# Reading a nanobody interface on a Cro/CI family regulator

The starting design is a 119-residue nanobody that sits against the N-terminal helix of its target, a Cro/CI family transcriptional regulator from Burkholderiales.

Target sequence: MDILTYLDTKQLTRSAFASSLGVSPGLVYQWLNGLRPIAPGQCVAIERLTQGAITRRDLRSDWREIWPELAEEKV

Starting nanobody: QVQLVESGGGLVQAGGSLRLSCGASGTSISHFSMGWYRQASGKQRELVASISIRGNPDYADSVKGRFTISRDNAKNTVYLQMNSLKPEDTAVYYCKALGGGYDGIDSYWGQGTQVTVSS

Computed backbone of the complex, before any changes:
């Protein structure tokens, strides 16, 4: 799922999510509004934080170029 | 002013199909994460399917393989294709839009459309 749906479903604030990742709430605002791409390291951190509810594939459309190994994880 | 209007609900026999539509006005859905929720009589509203700003879908386990969410940003519309319908799918279906607001998450609900699945 995407970050917006995750935050809404878990009833989490932008600030709480940012604190869990060690980033500013302003950076999360930029992510949610499509103003800044999510850095690859933060995509991994978000996937781990959410226990796979949000995946690296959910966070970047170019994930095949960044993590080509994920294209081989079929089963 | 943002408005979401669901359509396509109705009465259908078990095993049948329906396609729900959610038309938006007052904003472009291109900046919104969209979701379909349902509420059966006497139960809490539950997330059925969501589709990200980029078009990545996610589904509740109870509907995986039977329901398909899609978005058409050019038509400002989100769809829910419901196949292999069961009586347990009987509910009011609601569309929801989620955006990154200034102070948090902006959310908007539709009015709902009734889906009734008869045995």
């Amino acid at each position: 799922m995407d970050i917006l749906t995750y935050l809404d479903t878990k009833q989490l604030t932008r600030s709480a999510f940012a604190s869990s990742l060690g980033v500013s709430p302003g950076l999360v605002y930029q992510w949610l509004n499509g103003l800044r791409p999510i850095a690859p390291g933060q995509c991994v951190a978000i996937e781990r934080l959410t226990q796979g509810a949000i995946t690296r594939r959910d966070l970047r459309s170019d994930w095949r170029e960044i993590w080509p190994e994920l294209a081989e994880e079929k089963v | 002013q943002v408005q979401l209007v669901e359509s396509g609900g109705g009465l259908v026999q078990a095993g049948g199909s329906l396609r729900l539509s959610c038309g938006a006005s007052g904003t472009s859905i291109s900046h919104f994460s969209m979701g379909w929720y349902r509420q059966a009589s006497g139960k809490q509203r539950e997330l059925v399917a969501s589709i990200s700003i980029r078009g990545n879908p996610d589904y509740a386990d109870s509907v995986k393989g039977r329901f398909t969410i899609s978005r058409d940003n050019a038509k400002n519309t989100v769809y829910l294709q419901m196949n292999s319908l069961k009586p347990e799918d009987t509910a009011v279906y609601y569309c929801k839009a989620l955006g990154g607001g200034y102070d948090g998450i902006d959310s908007y609900w539709g009015q709902g459309t009734q889906v009734t699945v008869s045995s």

Residues are numbered sequentially along each chain, not by an antibody scheme. Every structure here is computed, and every verdict on binding comes from a prediction rather than a measurement.

In CDR1, the nanobody's S33 hydrogen-bonds to target D2 and T5 and rests against L4. In CDR2, S52 lies against target D2, D58 meets target M1, and R54 hydrogen-bonds to the backbone of target L59. In CDR3, K96 forms a salt bridge with target D8, L98 and I105 cover the helix around L4, and the backbones of G101 and Y102 hydrogen-bond to target R14.

Each variant is compared with the baseline, the best design so far. Swaps always refer to the nanobody.

## Around the three loops

S33T yields a binder predicted to grip the target just as firmly as the baseline. Threonine keeps the hydrogen bond to target D2 and the contact with L4, giving up the bond to T5 while packing against D2. The trade looks even, and serine stays.

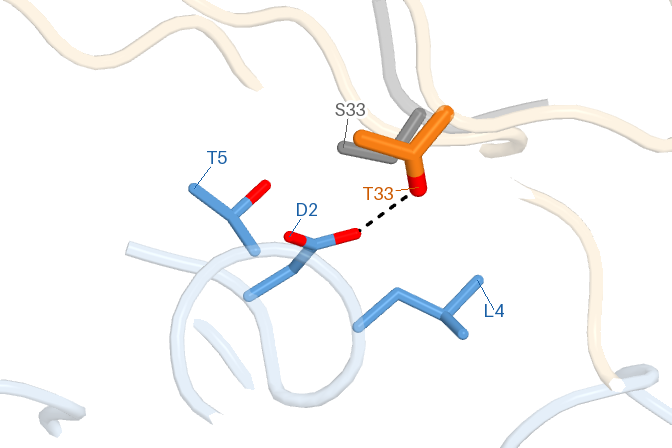
S33T beside target D2, L4 and T5, with the old side chain in gray, the new one in orange and target residues in blue. In every panel, a dashed line is a polar contact in that particular model; the description keeps to bonds found in a majority of the models.

R54K is flagged as a possible no-op for predicted affinity. Arginine's hydrogen bond to the backbone of target L59 disappears and lysine finds no lasting partner, while I105 picks up a contact with target D8. That hydrogen bond seems to be worth little, but the swap brings no gain and is dropped.

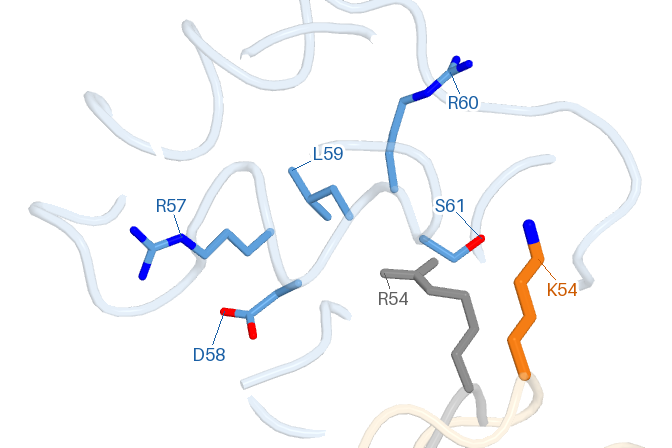
R54K next to the target stretch from R57 to S61.

Y102M is likely a wash in the model. Position 102 hydrogen-bonds to target R14 through its backbone, which methionine does as well as tyrosine. The baseline stands.

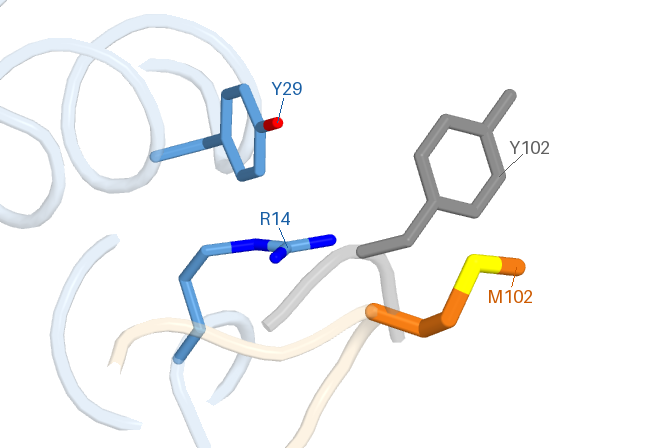
Y102M with target R14 and Y29.

For predicted binding, D58Y is beneficial. This CDR2 position lies against target M1 before and after, so the partner is the same but the chemistry differs. An aromatic ring is plausibly a better neighbor for methionine's greasy side chain than a carboxylate, which prefers water. D58Y joins the baseline.

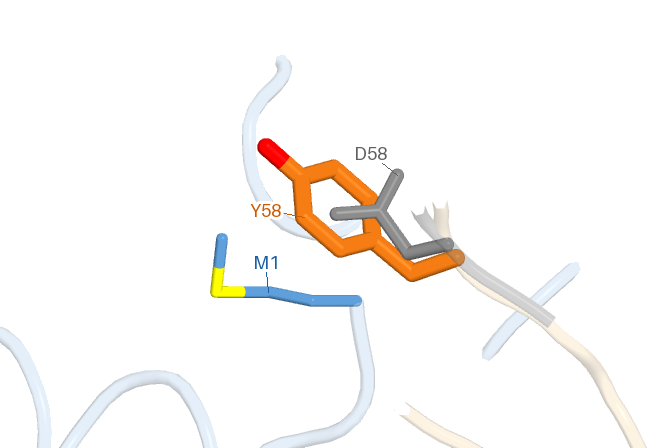
D58Y beside target M1.

S33Y is expected to weaken binding severely. Where serine fitted against target D2, L4 and T5, tyrosine leaves the model unable to place the nanobody with confidence. Since threonine is tolerated, the likely problem is the ring's bulk, and the swap is discarded.

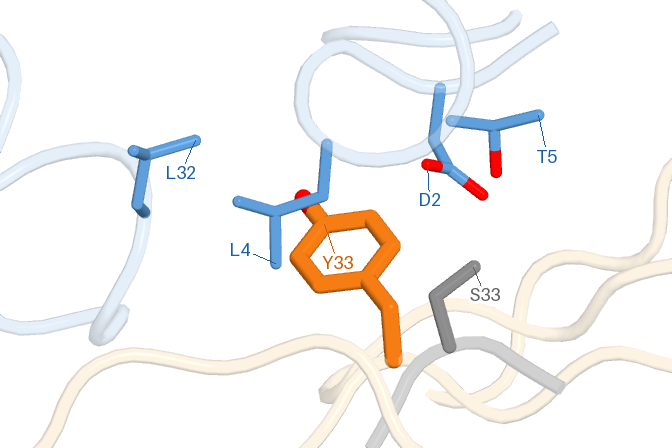
S33Y among target D2, L4, T5 and L32.

With Y102H, the modelled complex seems just as tightly bound. The backbone hydrogen bond to target R14 fades to a glancing contact, at no evident cost. Tyrosine stays, though methionine and histidine both suggest that little depends on this side chain.

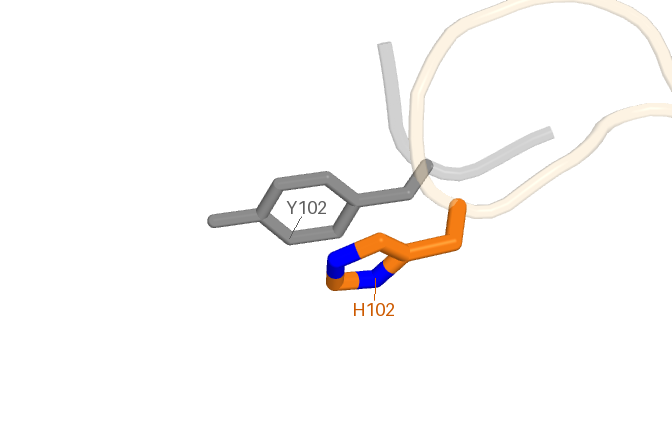
Y102H, with no target residue near enough to be drawn.

## CDR2 and its neighbors along the N-terminal helix

S50I yields a binder predicted to grip far less firmly. The serine, at the base of CDR2, only brushes target T5, yet with isoleucine no reliable binding arrangement emerges. A light contact need not mean spare room: a larger, branched, nonpolar side chain may crowd T5. Serine is kept.

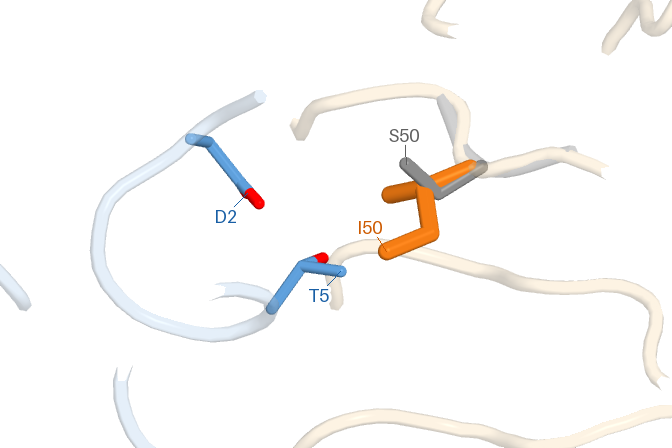
S50I near target D2 and T5, with the variant overlaid on the earlier design's pose.

F32Y, S33T and I53K together are flagged as a possible gain in predicted affinity. I53 only grazed target D2, L4 and L32, whereas K53 hydrogen-bonds to the backbone of L32. That residue lies near a helix end, where exposed carbonyls make good partners for lysine.

Meanwhile, T33 bonds to target D2 and packs against D2 and L4, position 32 has no steady contact with either ring, and S50 now hydrogen-bonds and packs with target T5. This variant alone cannot divide the credit, and all three swaps enter the baseline.

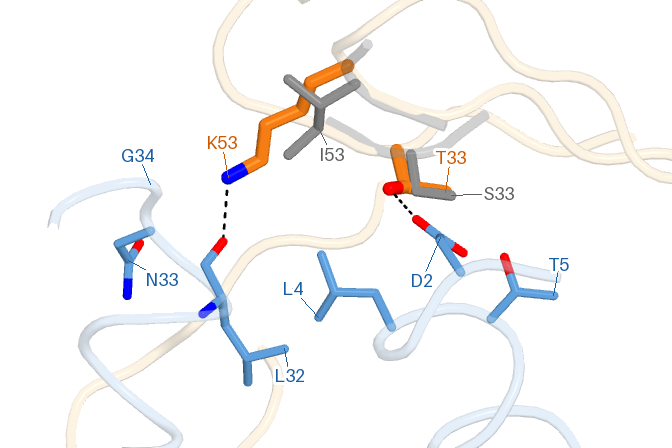
S33T and I53K with target D2, L4, T5 and L32 to G34.

S50Y, R54E and L98M in combination are likely a major setback for predicted binding. In the baseline, S50 bonds to target T5, R54 bonds to the backbone of target D58 and leans on R60, and L98 covers target L4 and D8. The variant has no trustworthy pose to compare. Bulk at position 50 is a suspect, given S50I, but the charge reversal or the leucine replacement could also matter. None is kept.

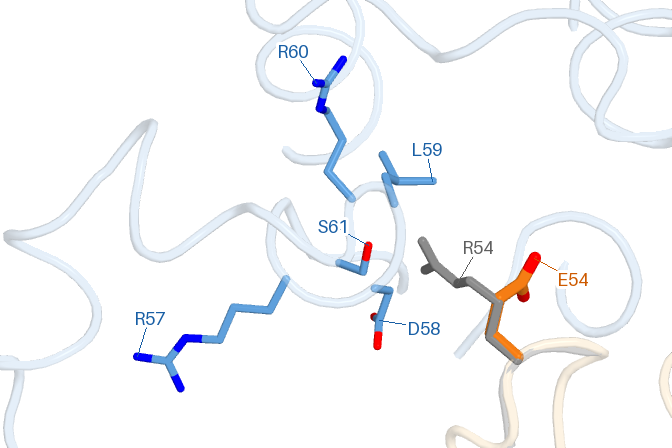
R54E near target R57 to S61, with the variant superimposed on the earlier design's pose.

For predicted binding, K53I is detrimental. Restoring isoleucine removes the hydrogen bond to the backbone of target L32 and puts nothing steady in its place. Because it changes only this position, the variant shows that lysine contributes in its own right, probably through that bond. K53 stays.

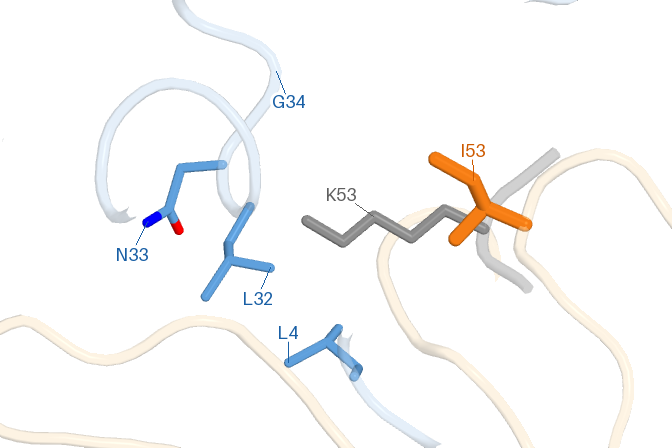
K53I with target L4, L32, N33 and G34.

S50G, Y58W and G99L together are expected to weaken binding sharply. Glycine removes the hydroxyl that bonded to target T5, tryptophan enlarges the ring against target M1, and leucine adds bulk where G99 skimmed target L4. The model finds no convincing placement, so the cause cannot be singled out, and all three are dropped.

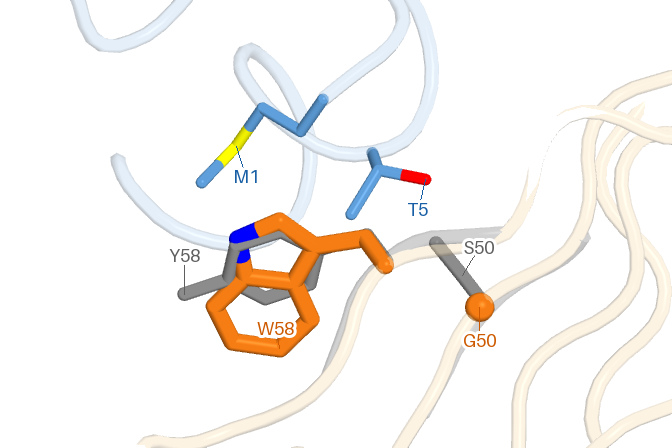
Y58W and S50G with target M1 and T5, the variant laid over the earlier design's pose.

## The target's L59 to S61 stretch and the CDR3 edge

With R54M, the modelled complex seems more tightly bound. Arginine bonded to the backbone of target D58 and rested on R60, while methionine lies along L59, R60 and S61. A flexible, uncharged chain may settle here more easily, without bringing a positive charge up to R60. That would also fit lysine's failure to help. R54M joins the baseline.

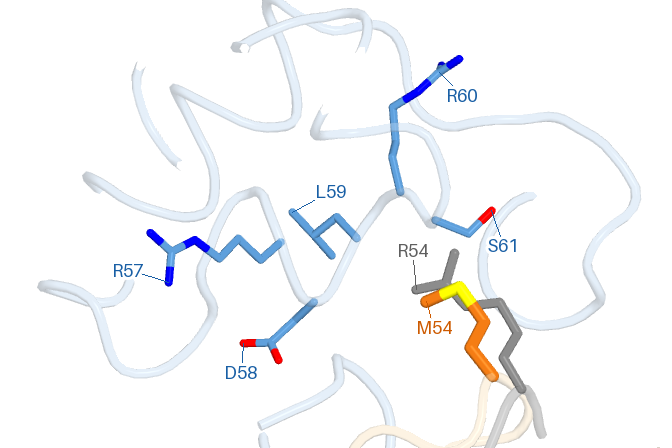
R54M along target R57 to S61.

K53I, M54R and G99S together yield a binder predicted to grip far less firmly. The bond to the backbone of target L32 is lost, and arginine only grazes target L59 and S61, where methionine packed. Serine at 99 skims target L4 much as glycine did. Undoing two favorable swaps could account for the drop, leaving the effect of G99S unknown. The baseline holds.

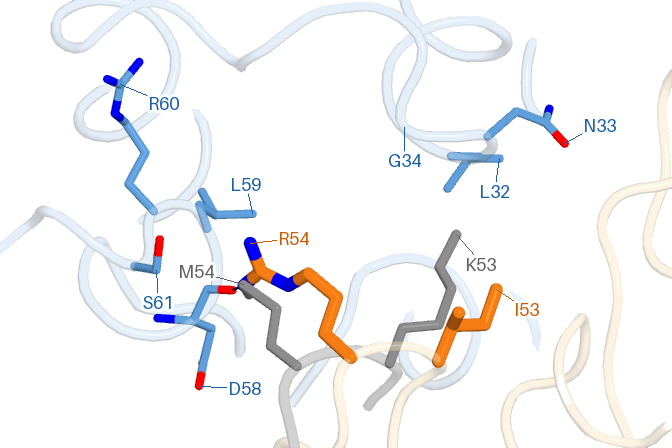
M54R and K53I with target L32 to G34 and D58 to S61.

K53I, M54L and D103Y as a set are flagged as a possible no-op for predicted affinity. The bond to target L32 goes again, leucine touches target D58 through S61 only lightly, and position 103 just brushes target R14 as either aspartate or tyrosine. Since K53I hurt on its own, another swap may be compensating, but the contacts do not show how. The set is not adopted.

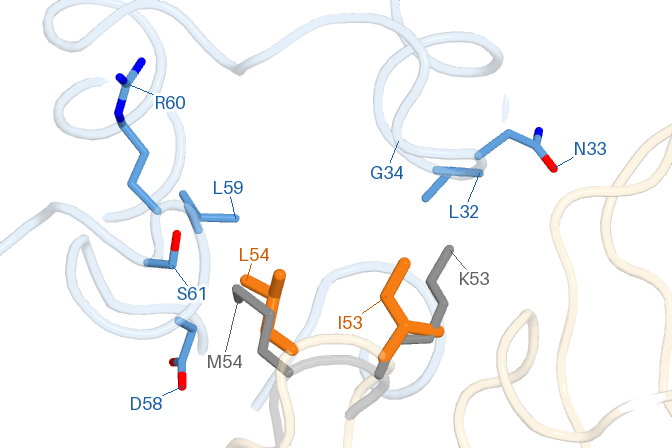
M54L and K53I with target L32 to G34 and D58 to S61.

T33S, G99A and D103R together are likely a wash in the model. Serine retains the bond to target D2 and the contact with L4, while A99 and R103 remain at the fringes of target L4 and R14. S50 loses its hold on target T5, and L98 gains a contact there. Even a charge reversal at 103 is tolerated in this company, but the baseline is unchanged.

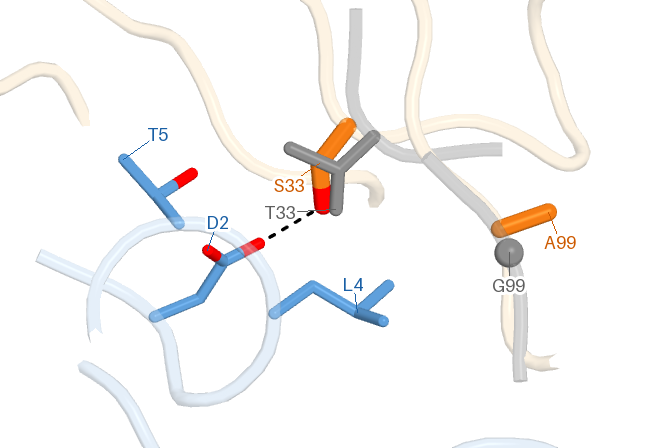
T33S and G99A near target D2, L4 and T5.

For predicted binding, S52L is strongly detrimental. Serine fits against target D2, and with leucine the model cannot settle on a pose. A larger, greasy side chain probably crowds the aspartate while offering its charge no partner. Serine stays.

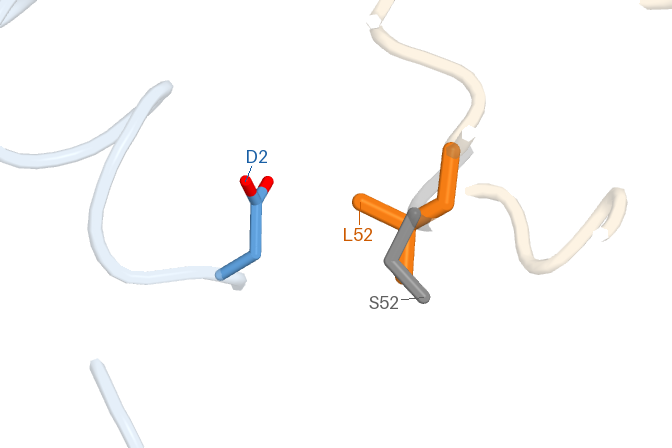
S52L beside target D2.

## The whole interface

The best design carries F32Y, S33T, I53K, R54M and D58Y. It is predicted to bind far better than the start, although confidence in its modelled interface is only moderate.

Final nanobody: QVQLVESGGGLVQAGGSLRLSCGASGTSISHYTMGWYRQASGKQRELVASISKMGNPYYADSVKGRFTISRDNAKNTVYLQMNSLKPEDTAVYYCKALGGGYDGIDSYWGQGTQVTVSS

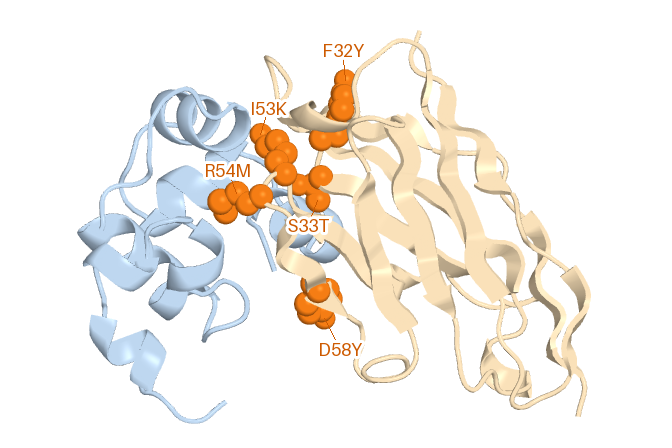
The final complex, with the target in pale blue, the nanobody in pale orange and side chains that differ from the start as orange spheres.

## What this target wants

The predictions favor small, polar side chains against target D2 and T5: serine or threonine at nanobody position 33, and serine at 50 and 52. Avoid bulk here, since S33Y, S50I and S52L each cost the model a confident pose.

Around that center, they favor tyrosine at 58 against target M1, lysine at 53 reaching the backbone of target L32, and methionine at 54 along target L59 to S61. At 54, neither arginine nor lysine looks like the best choice.

The rest of the helix contact comes from K96 and framework Y37 bonding to target D8, with L98 and I105 covering target L4. None of these was swapped alone, so their importance is inferred from the structure. Near target R14, G101 and Y102 bond through their backbones, and the side chains at 102 and 103 appear forgiving. The predictions favor leaving the tight center small and seeking gains in better-matched chemistry along CDR2.